# Minibinder variants against Streptomyces spore-associated protein A

The binder covers a patch of strands and adjoining loops on spore-associated protein A from Streptomyces. The strands display two tyrosines, a leucine and a lysine, while the loops offer mostly small or polar residues, including an aspartate.

Target sequence: MLKKSLAVAAATGMLALGSTTALAASKSTQLSNGVLTISADDGCTVSGNCGLYYSATTYKKTGGSTVSVQLAMTTGNALYTDSLKSISAGQTLSKSWGGLRKSDTADCTIAGYMKASTGNYYTPNLNVC

Starting binder, 63 residues: SYQEYQDYIFENGIESKNPELRKQGMRLLRFVNKVRAGEADDAVLRAEIAAFKAAVEAWKASQ

Co-folded model of the target and the binder:
């Protein structure tokens, strides 16, 4: 069985260019009605401050009825929560958490989650160091 | 299931009014993620979930 899929840079990036400028790091959870993603860029590349990371939680809704959601992120030591927002199929919501210190994470990882009227959804851990 | 662990930790830890349960919940939620990724021991997780449940029940009883 062949995973023909070509190089990540291509498909996802068919385009050596576009894909390489995608999020520096991300982890996603595939849901029945969308994709929930936690992402981060290294502060070395964003601001020149290598002690920081710049993260966001993103939900792309691909199906299902309109729901209310709150995007969030935890560093293991703190919890960051967006306001409640409505989202319909075809829309994407994203919340940036700004530049935060890598040393303030409990274990060099962060995790995203989404509290929705339909339930709670969680990303894998993302290493930010 | 790991989803059931995550939901329990979220409802009883992350959303708790008790700051210690919130702290435990934040740590433990991430530990579940490590176990799901094969980076940590499932037996340790089961013991920690049991301890967390006991802490949650003690808190509820004190209210």
């Amino acid at each position: 069985m062949l995973k023909k899929s070509l190089a990540v840079a291509a498909a996802t990036g068919m385009l050596a260019l576009g894909s390489t400028t995608a999020l520096a790091a991300s982890k996603s959870t595939q849901l029945s009605n969308g994709v929930l993603t936690i992402s981060a860029d290294d502060g070395c590349t964003v601001s020149g401050n290598c002690g920081l990371y710049y993260s966001a939680t993103t939900y792309k809704k691909t199906g299902g009825s309109t729901v209310s959601v709150q995007l969030a992120m935890t560093t293991g030591n703190a919890l960051y929560t967006d306001s409640l927002k409505s989202i319909s199929a075809g829309q994407t919501l994203s919340k940036s958490w700004g530049g935060l210190r890598k040393s303030d994470t409990a274990d060099c990882t962060i995790a995203g989650y989404m509290k929705a009227s339909t339930g709670n959804y969680y990303t894998p851990n993302l290493n930010v160091c | 299931s790991y989803q059931e662990y995550q939901d329990y930790i979220f409802e009883n830890g992350i959303e708790s009014k008790n700051p210690e349960l919130r702290k435990q919940g934040m740590r433990l939620l991430r530990f579940v993620n490590k176990v799901r990724a094969g980076e940590a021991d499932d037996a340790v997780l089961r013991a920690e979930i049991a301890a967390f449940k006991a802490a949650v029940e003690a808190w509820k009883a004190s209210q």

The binder meets this surface with its first two helices and the loop between them. All structures and outcomes here are computed, not measured, so real binding may differ. Each design is made from, and compared with, the current lead, meaning the best sequence up to that point. Mutations are always in the binder.

Design 1. Our model suggests that R30Y severely hinders recognition of the target. In the starting binder, R30 on helix 2 forms a salt bridge with target D107, hydrogen-bonds to T109 and lies against G76 and N125. The variant cannot be placed reliably, so its contacts are unknown. A broad, rigid ring may fit poorly here, and the starting binder remains the current lead.

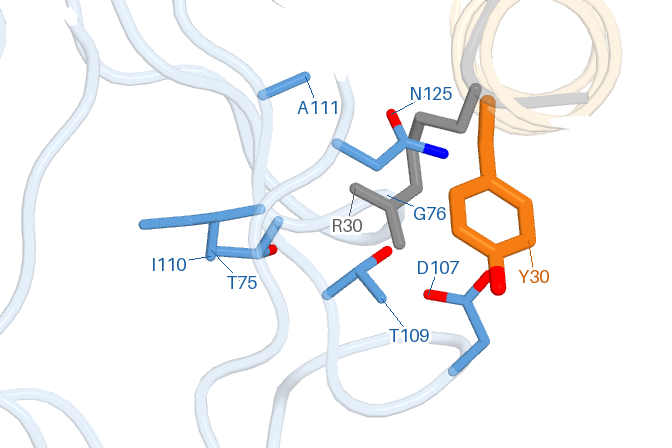
R30Y overlaid on the earlier pose near target G76, D107, T109 and N125, with the old side chain gray, the new one orange and target residues blue. These views use one predicted model apiece and draw its polar contacts as dashes; the description keeps to bonds found in a majority of the models.

Design 2. I14P likely makes a better binder than the current lead. I14, in the loop between the helices, rests on target L79. Proline only grazes that leucine, but the binder's neighboring E15 now packs against it. Because proline restricts the backbone, the benefit may come from a better loop shape. I14P is carried forward.

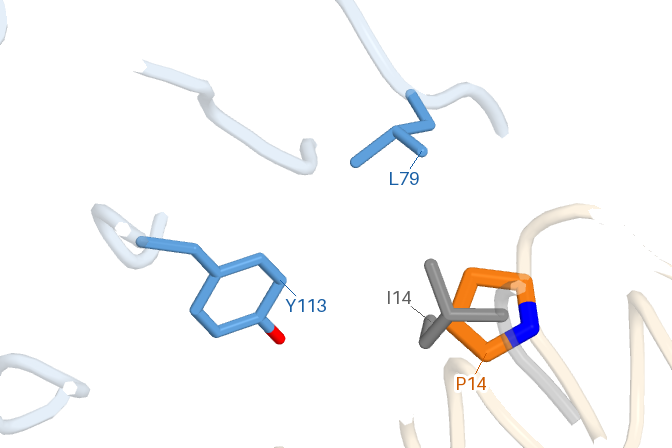
I14P beside target L79 and Y113.

Design 3. Following M26F, the complex is predicted to be more stable. M26 on helix 2 covers target G76, N77 and A78, and phenylalanine extends that coverage to L79. Elsewhere, binder R30 gains a hydrogen bond to the backbone of target G76, while binder L29 loses contact with target Y122. The wider packing may be what helps in this sequence context. M26F is kept.

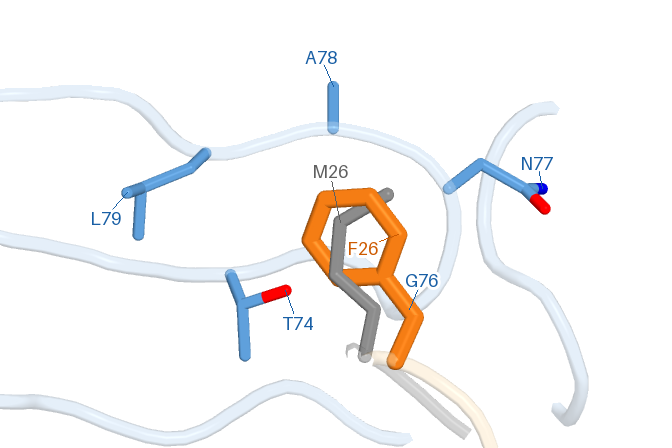
M26F with target G76, N77, A78 and L79.

Design 4. In the D7I variant, predicted binding is far weaker than in the current lead. D7 on helix 1 hydrogen-bonds to target Y122, which an isoleucine side chain cannot do. Losing that bond is a plausible cause, although the variant yields no trustworthy pose to check. D7 stays.

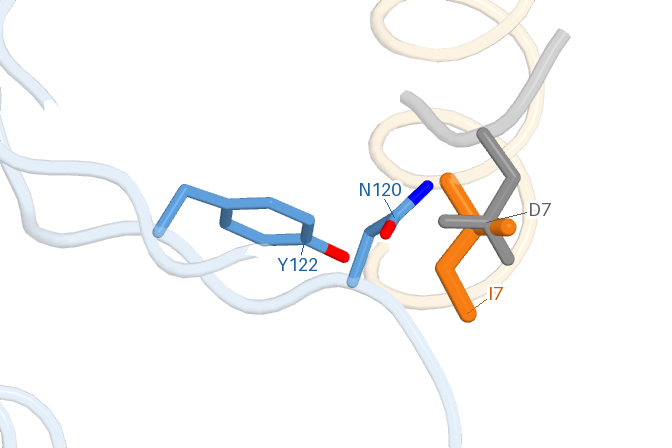
D7I near target N120 and Y122.

Design 5. Our model suggests that N33R greatly impairs recognition of the target. N33 on helix 2 hydrogen-bonds to the target's T123 backbone and to N125, and fits against P124 and N125. Arginine keeps the N125 contacts and reaches A111, but gives up T123 and P124. The backbone hydrogen bond between binder R30 and target N125 also disappears. The short amide seems better matched to this closely spaced site and is retained.

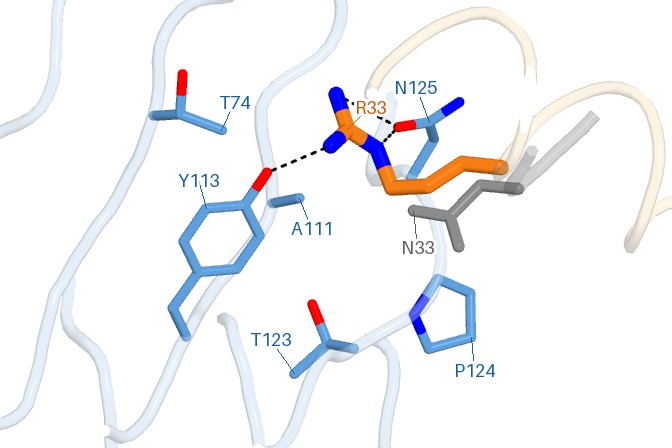
N33R among target A111, T123, P124 and N125.

Design 6. With R30L, the binder is likely better than the current lead. Leucine gives up arginine's salt bridge to target D107 and its contacts with G76 and A106. It packs instead against T74 and T109, and the backbone hydrogen bond to N125 survives. Threonine methyl groups offer a nonpolar surface, which may more than repay the lost charge pair. R30L joins the current lead.

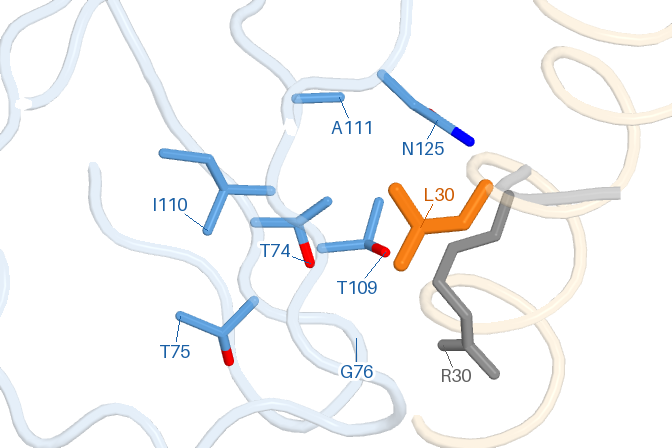
R30L with target T74, G76, T109 and N125.

Design 7. Following F10K, the modelled complex is much less stable. F10 on helix 1 nestles among target Y113, K115, N120 and Y122. No dependable binding geometry emerges for lysine, which probably suffers both from lacking a ring and from bringing a positive charge near K115. The mutation is dropped.

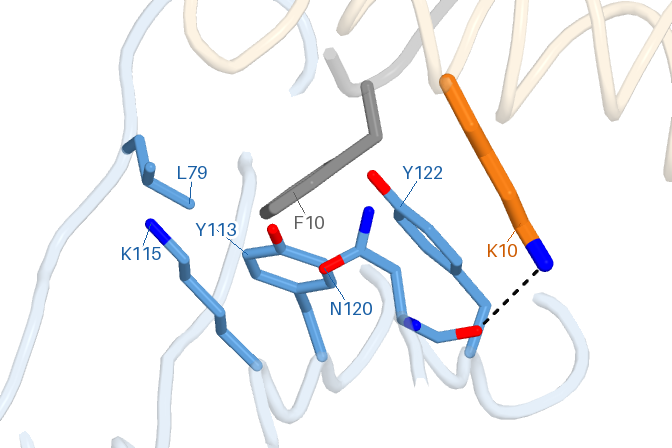
F10K among target Y113, K115, N120 and Y122.

Design 8. In the F26E variant, binding is expected to be weaker than in the current lead. Glutamate still touches target G76, A78 and L79, loses N77, and adds hydrogen bonds to T74 and the L79 backbone. Those bonds may not cover the cost of stripping water from a carboxylate. The current lead is unchanged.

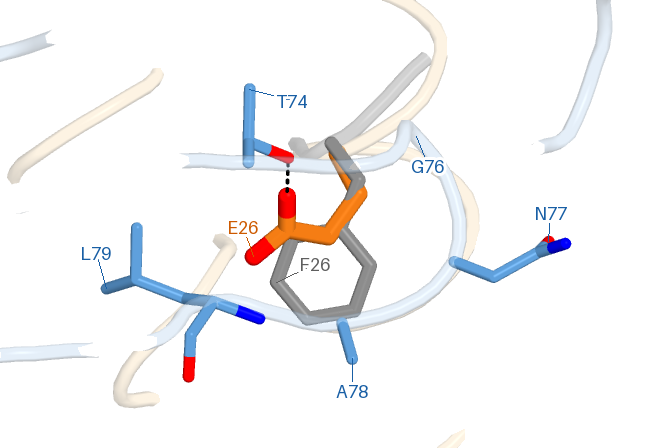
F26E beside target T74, G76, N77, A78 and L79.

Design 9. Our model suggests that K34R has little effect on recognition of the target. Both side chains reach from helix 2 to form a salt bridge with target D107. Arginine adds a hydrogen bond to T109 with no evident benefit, so the two cationic residues appear interchangeable here. K34 is retained.

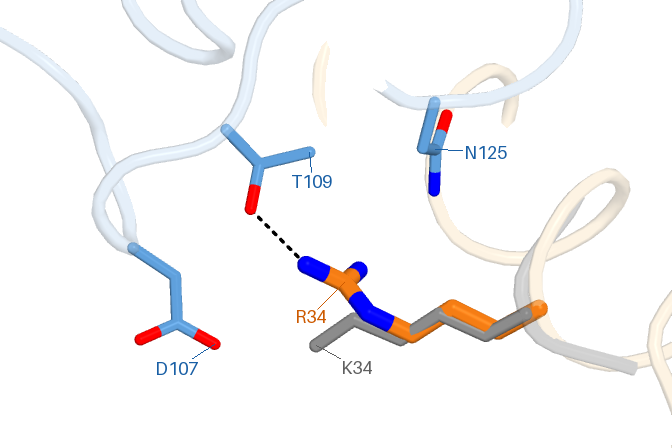
K34R near target D107, T109 and N125.

Design 10. F10Q likely gives a far poorer binder than the current lead. Glutamine touches and hydrogen-bonds to target Y113, but lacks the ring's contacts with K115, N120 and Y122. On helix 2, binder L29 also parts from target Y113, and binder L30 from target T109. A new polar bond apparently cannot replace broad aromatic packing, and F10 stays.

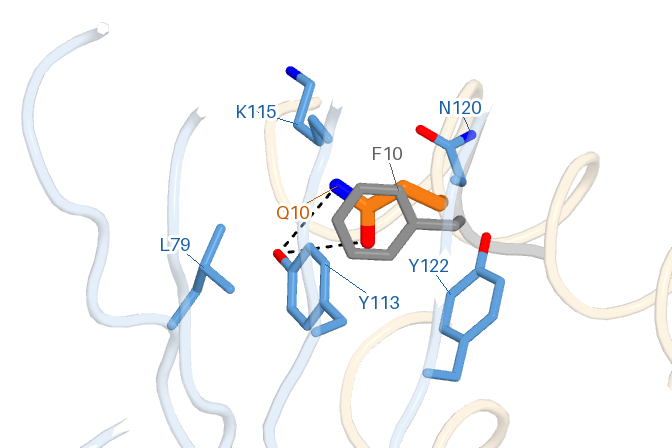
F10Q with target Y113, K115, N120 and Y122.

Design 11. Following Q6I, the computed complex is far less stable. Q6 on helix 1 lies against target Y122 and shares a backbone hydrogen bond with it, whereas isoleucine keeps only the packing. Binder D7 switches a hydrogen bond from target Y122 to N120, and binder F10 and E15 lose their contacts with target Y122 and L79, respectively. New packing of binder L30 on target I110 and binder R36 on target Y122 does not compensate. The pattern suggests a shift in how the binder sits. Q6I is discarded.

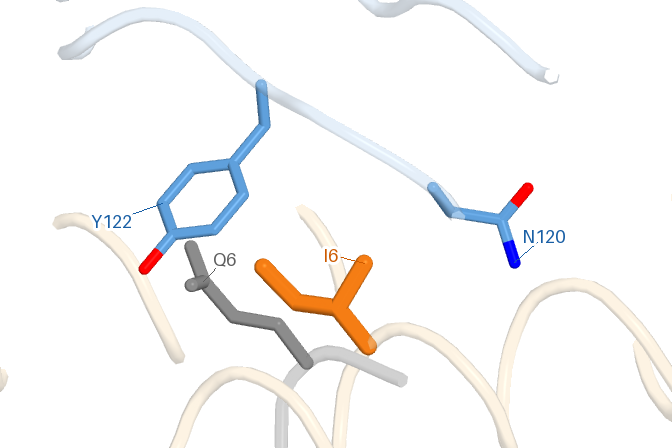
Q6I beside target N120 and Y122.

Design 12. In the D7F variant, the predicted hold on the target is much weaker than in the current lead. Aspartate's hydrogen bonds to target Y122 vanish, and phenylalanine merely brushes N120. Binder F10, E15 and L30 also lose their respective contacts with target Y122, L79 and T109. Together with D7I, this points to a need for a small polar partner for Y122, and D7 remains.

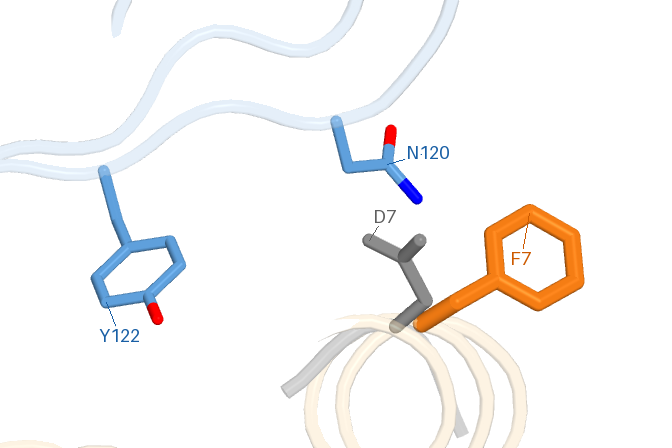
D7F next to target N120 and Y122.

Design 13. Our model suggests that R36I enhances recognition of the target. Neither arginine nor isoleucine at this helix 2 position touches the target consistently, so the contacts do not explain the gain. An effect on the binder's own fold is possible. R36I is carried forward.

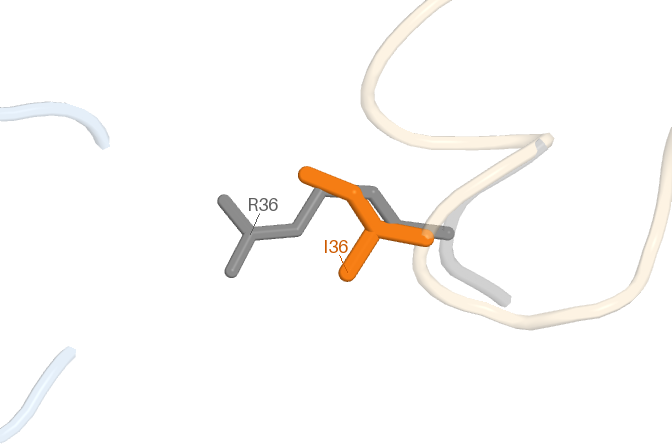
R36I, with no target residue near enough to be drawn.

Design 14. With E11R, the binder is likely on par with the current lead. E11 on helix 1 hydrogen-bonds to target N120, while arginine finds no lasting partner on the target. That bond therefore seems to contribute little. E11 is retained.

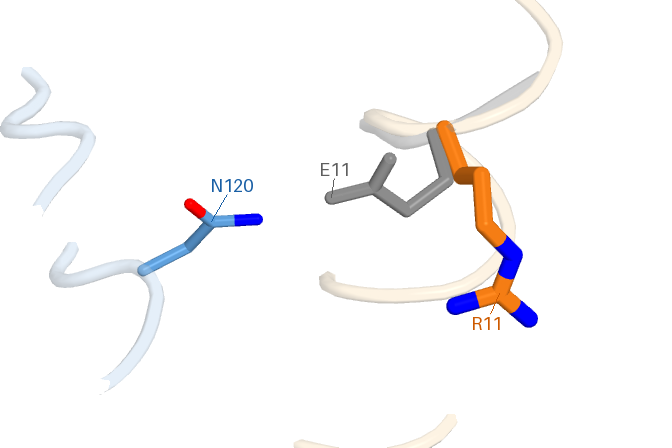
E11R near target N120.

Design 15. Following L30V, the complex is expected to be much less stable. Valine keeps the packing against target T109 and the backbone hydrogen bond to N125, but no longer reaches T74. Binder L29 also loses contact with target Y122. Valine's shorter reach and lower helix propensity could both contribute. L30 stays.

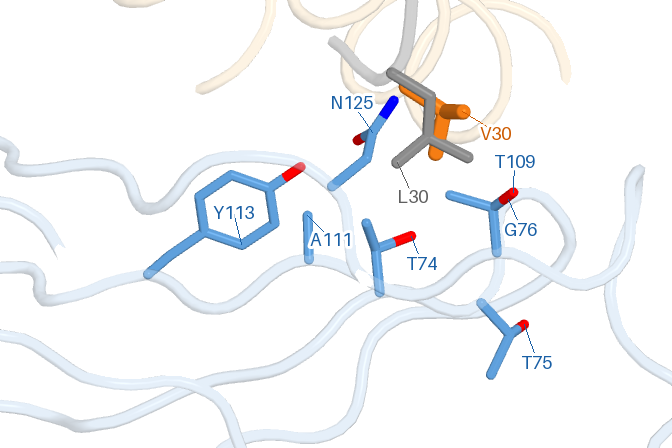
L30V with target T74, T109 and N125.

Design 16. In the F26M variant, modelled binding is stronger than in the current lead. The restored methionine keeps the ring's contacts with target G76, N77, A78 and L79 and adds T74. Binder F10 gains contact with target N120, while binder L30 loses target T109. This reverses design 3, but R30L/R36I have entered since, and methionine now covers more of the target than it does in the starting binder. The changed neighbor one helical turn away, at position 30, may let its flexible chain settle differently. F26M is kept.

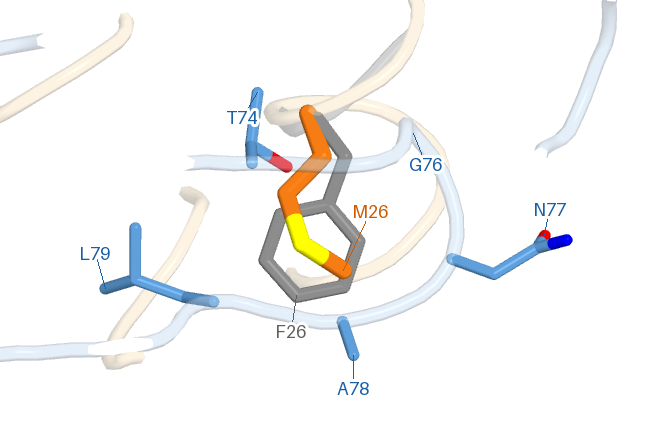
F26M beside target T74, G76, N77, A78 and L79.

The best design overall is I14P/R30L/R36I, with position 26 back at methionine. It is predicted to bind far better than the starting sequence, and its interface is modelled with confidence.

Best sequence: SYQEYQDYIFENGPESKNPELRKQGMRLLLFVNKVIAGEADDAVLRAEIAAFKAAVEAWKASQ

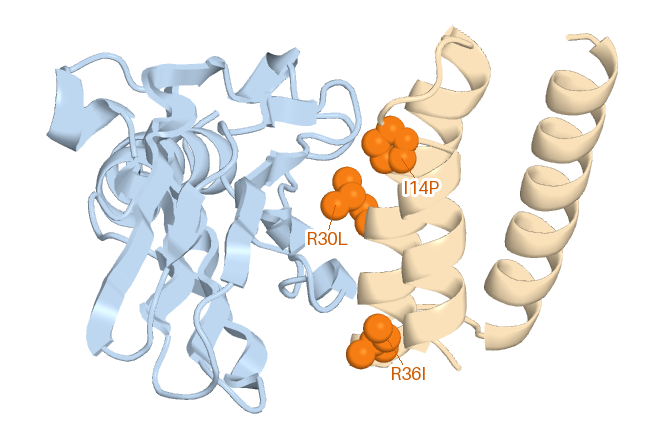
The whole final complex, with the target pale blue, the binder pale orange and the I14P/R30L/R36I side chains as orange spheres.

On helix 1, the predictions favor an aromatic anchor with polar support. Binder F10 sits among target Y113, K115, N120 and Y122, while binder Q6 and D7 hydrogen-bond to Y122. Lysine or glutamine at position 10 is very costly, as is every hydrophobic replacement tried at 6 and 7. In the loop, proline is preferred to isoleucine at 14, next to an E15 that touches target L79 and pairs with K115.

On helix 2, the predictions favor nonpolar side chains with enough reach for the target surface from T74 to L79. Binder position 26 takes methionine or phenylalanine, depending on context, and fares worse with glutamate. Position 30 does best with leucine, ahead of arginine, while tyrosine and valine are both to be avoided. Position 33 favors the short asparagine over arginine, probably for its fit along target T123 to N125. Position 34 accepts lysine or arginine opposite target D107, and isoleucine at 36 helps without a persistent contact. Across these designs, well-fitted packing and the existing hydrogen bonds of binder Q6, D7 and N33 appear to matter more than added polar contacts.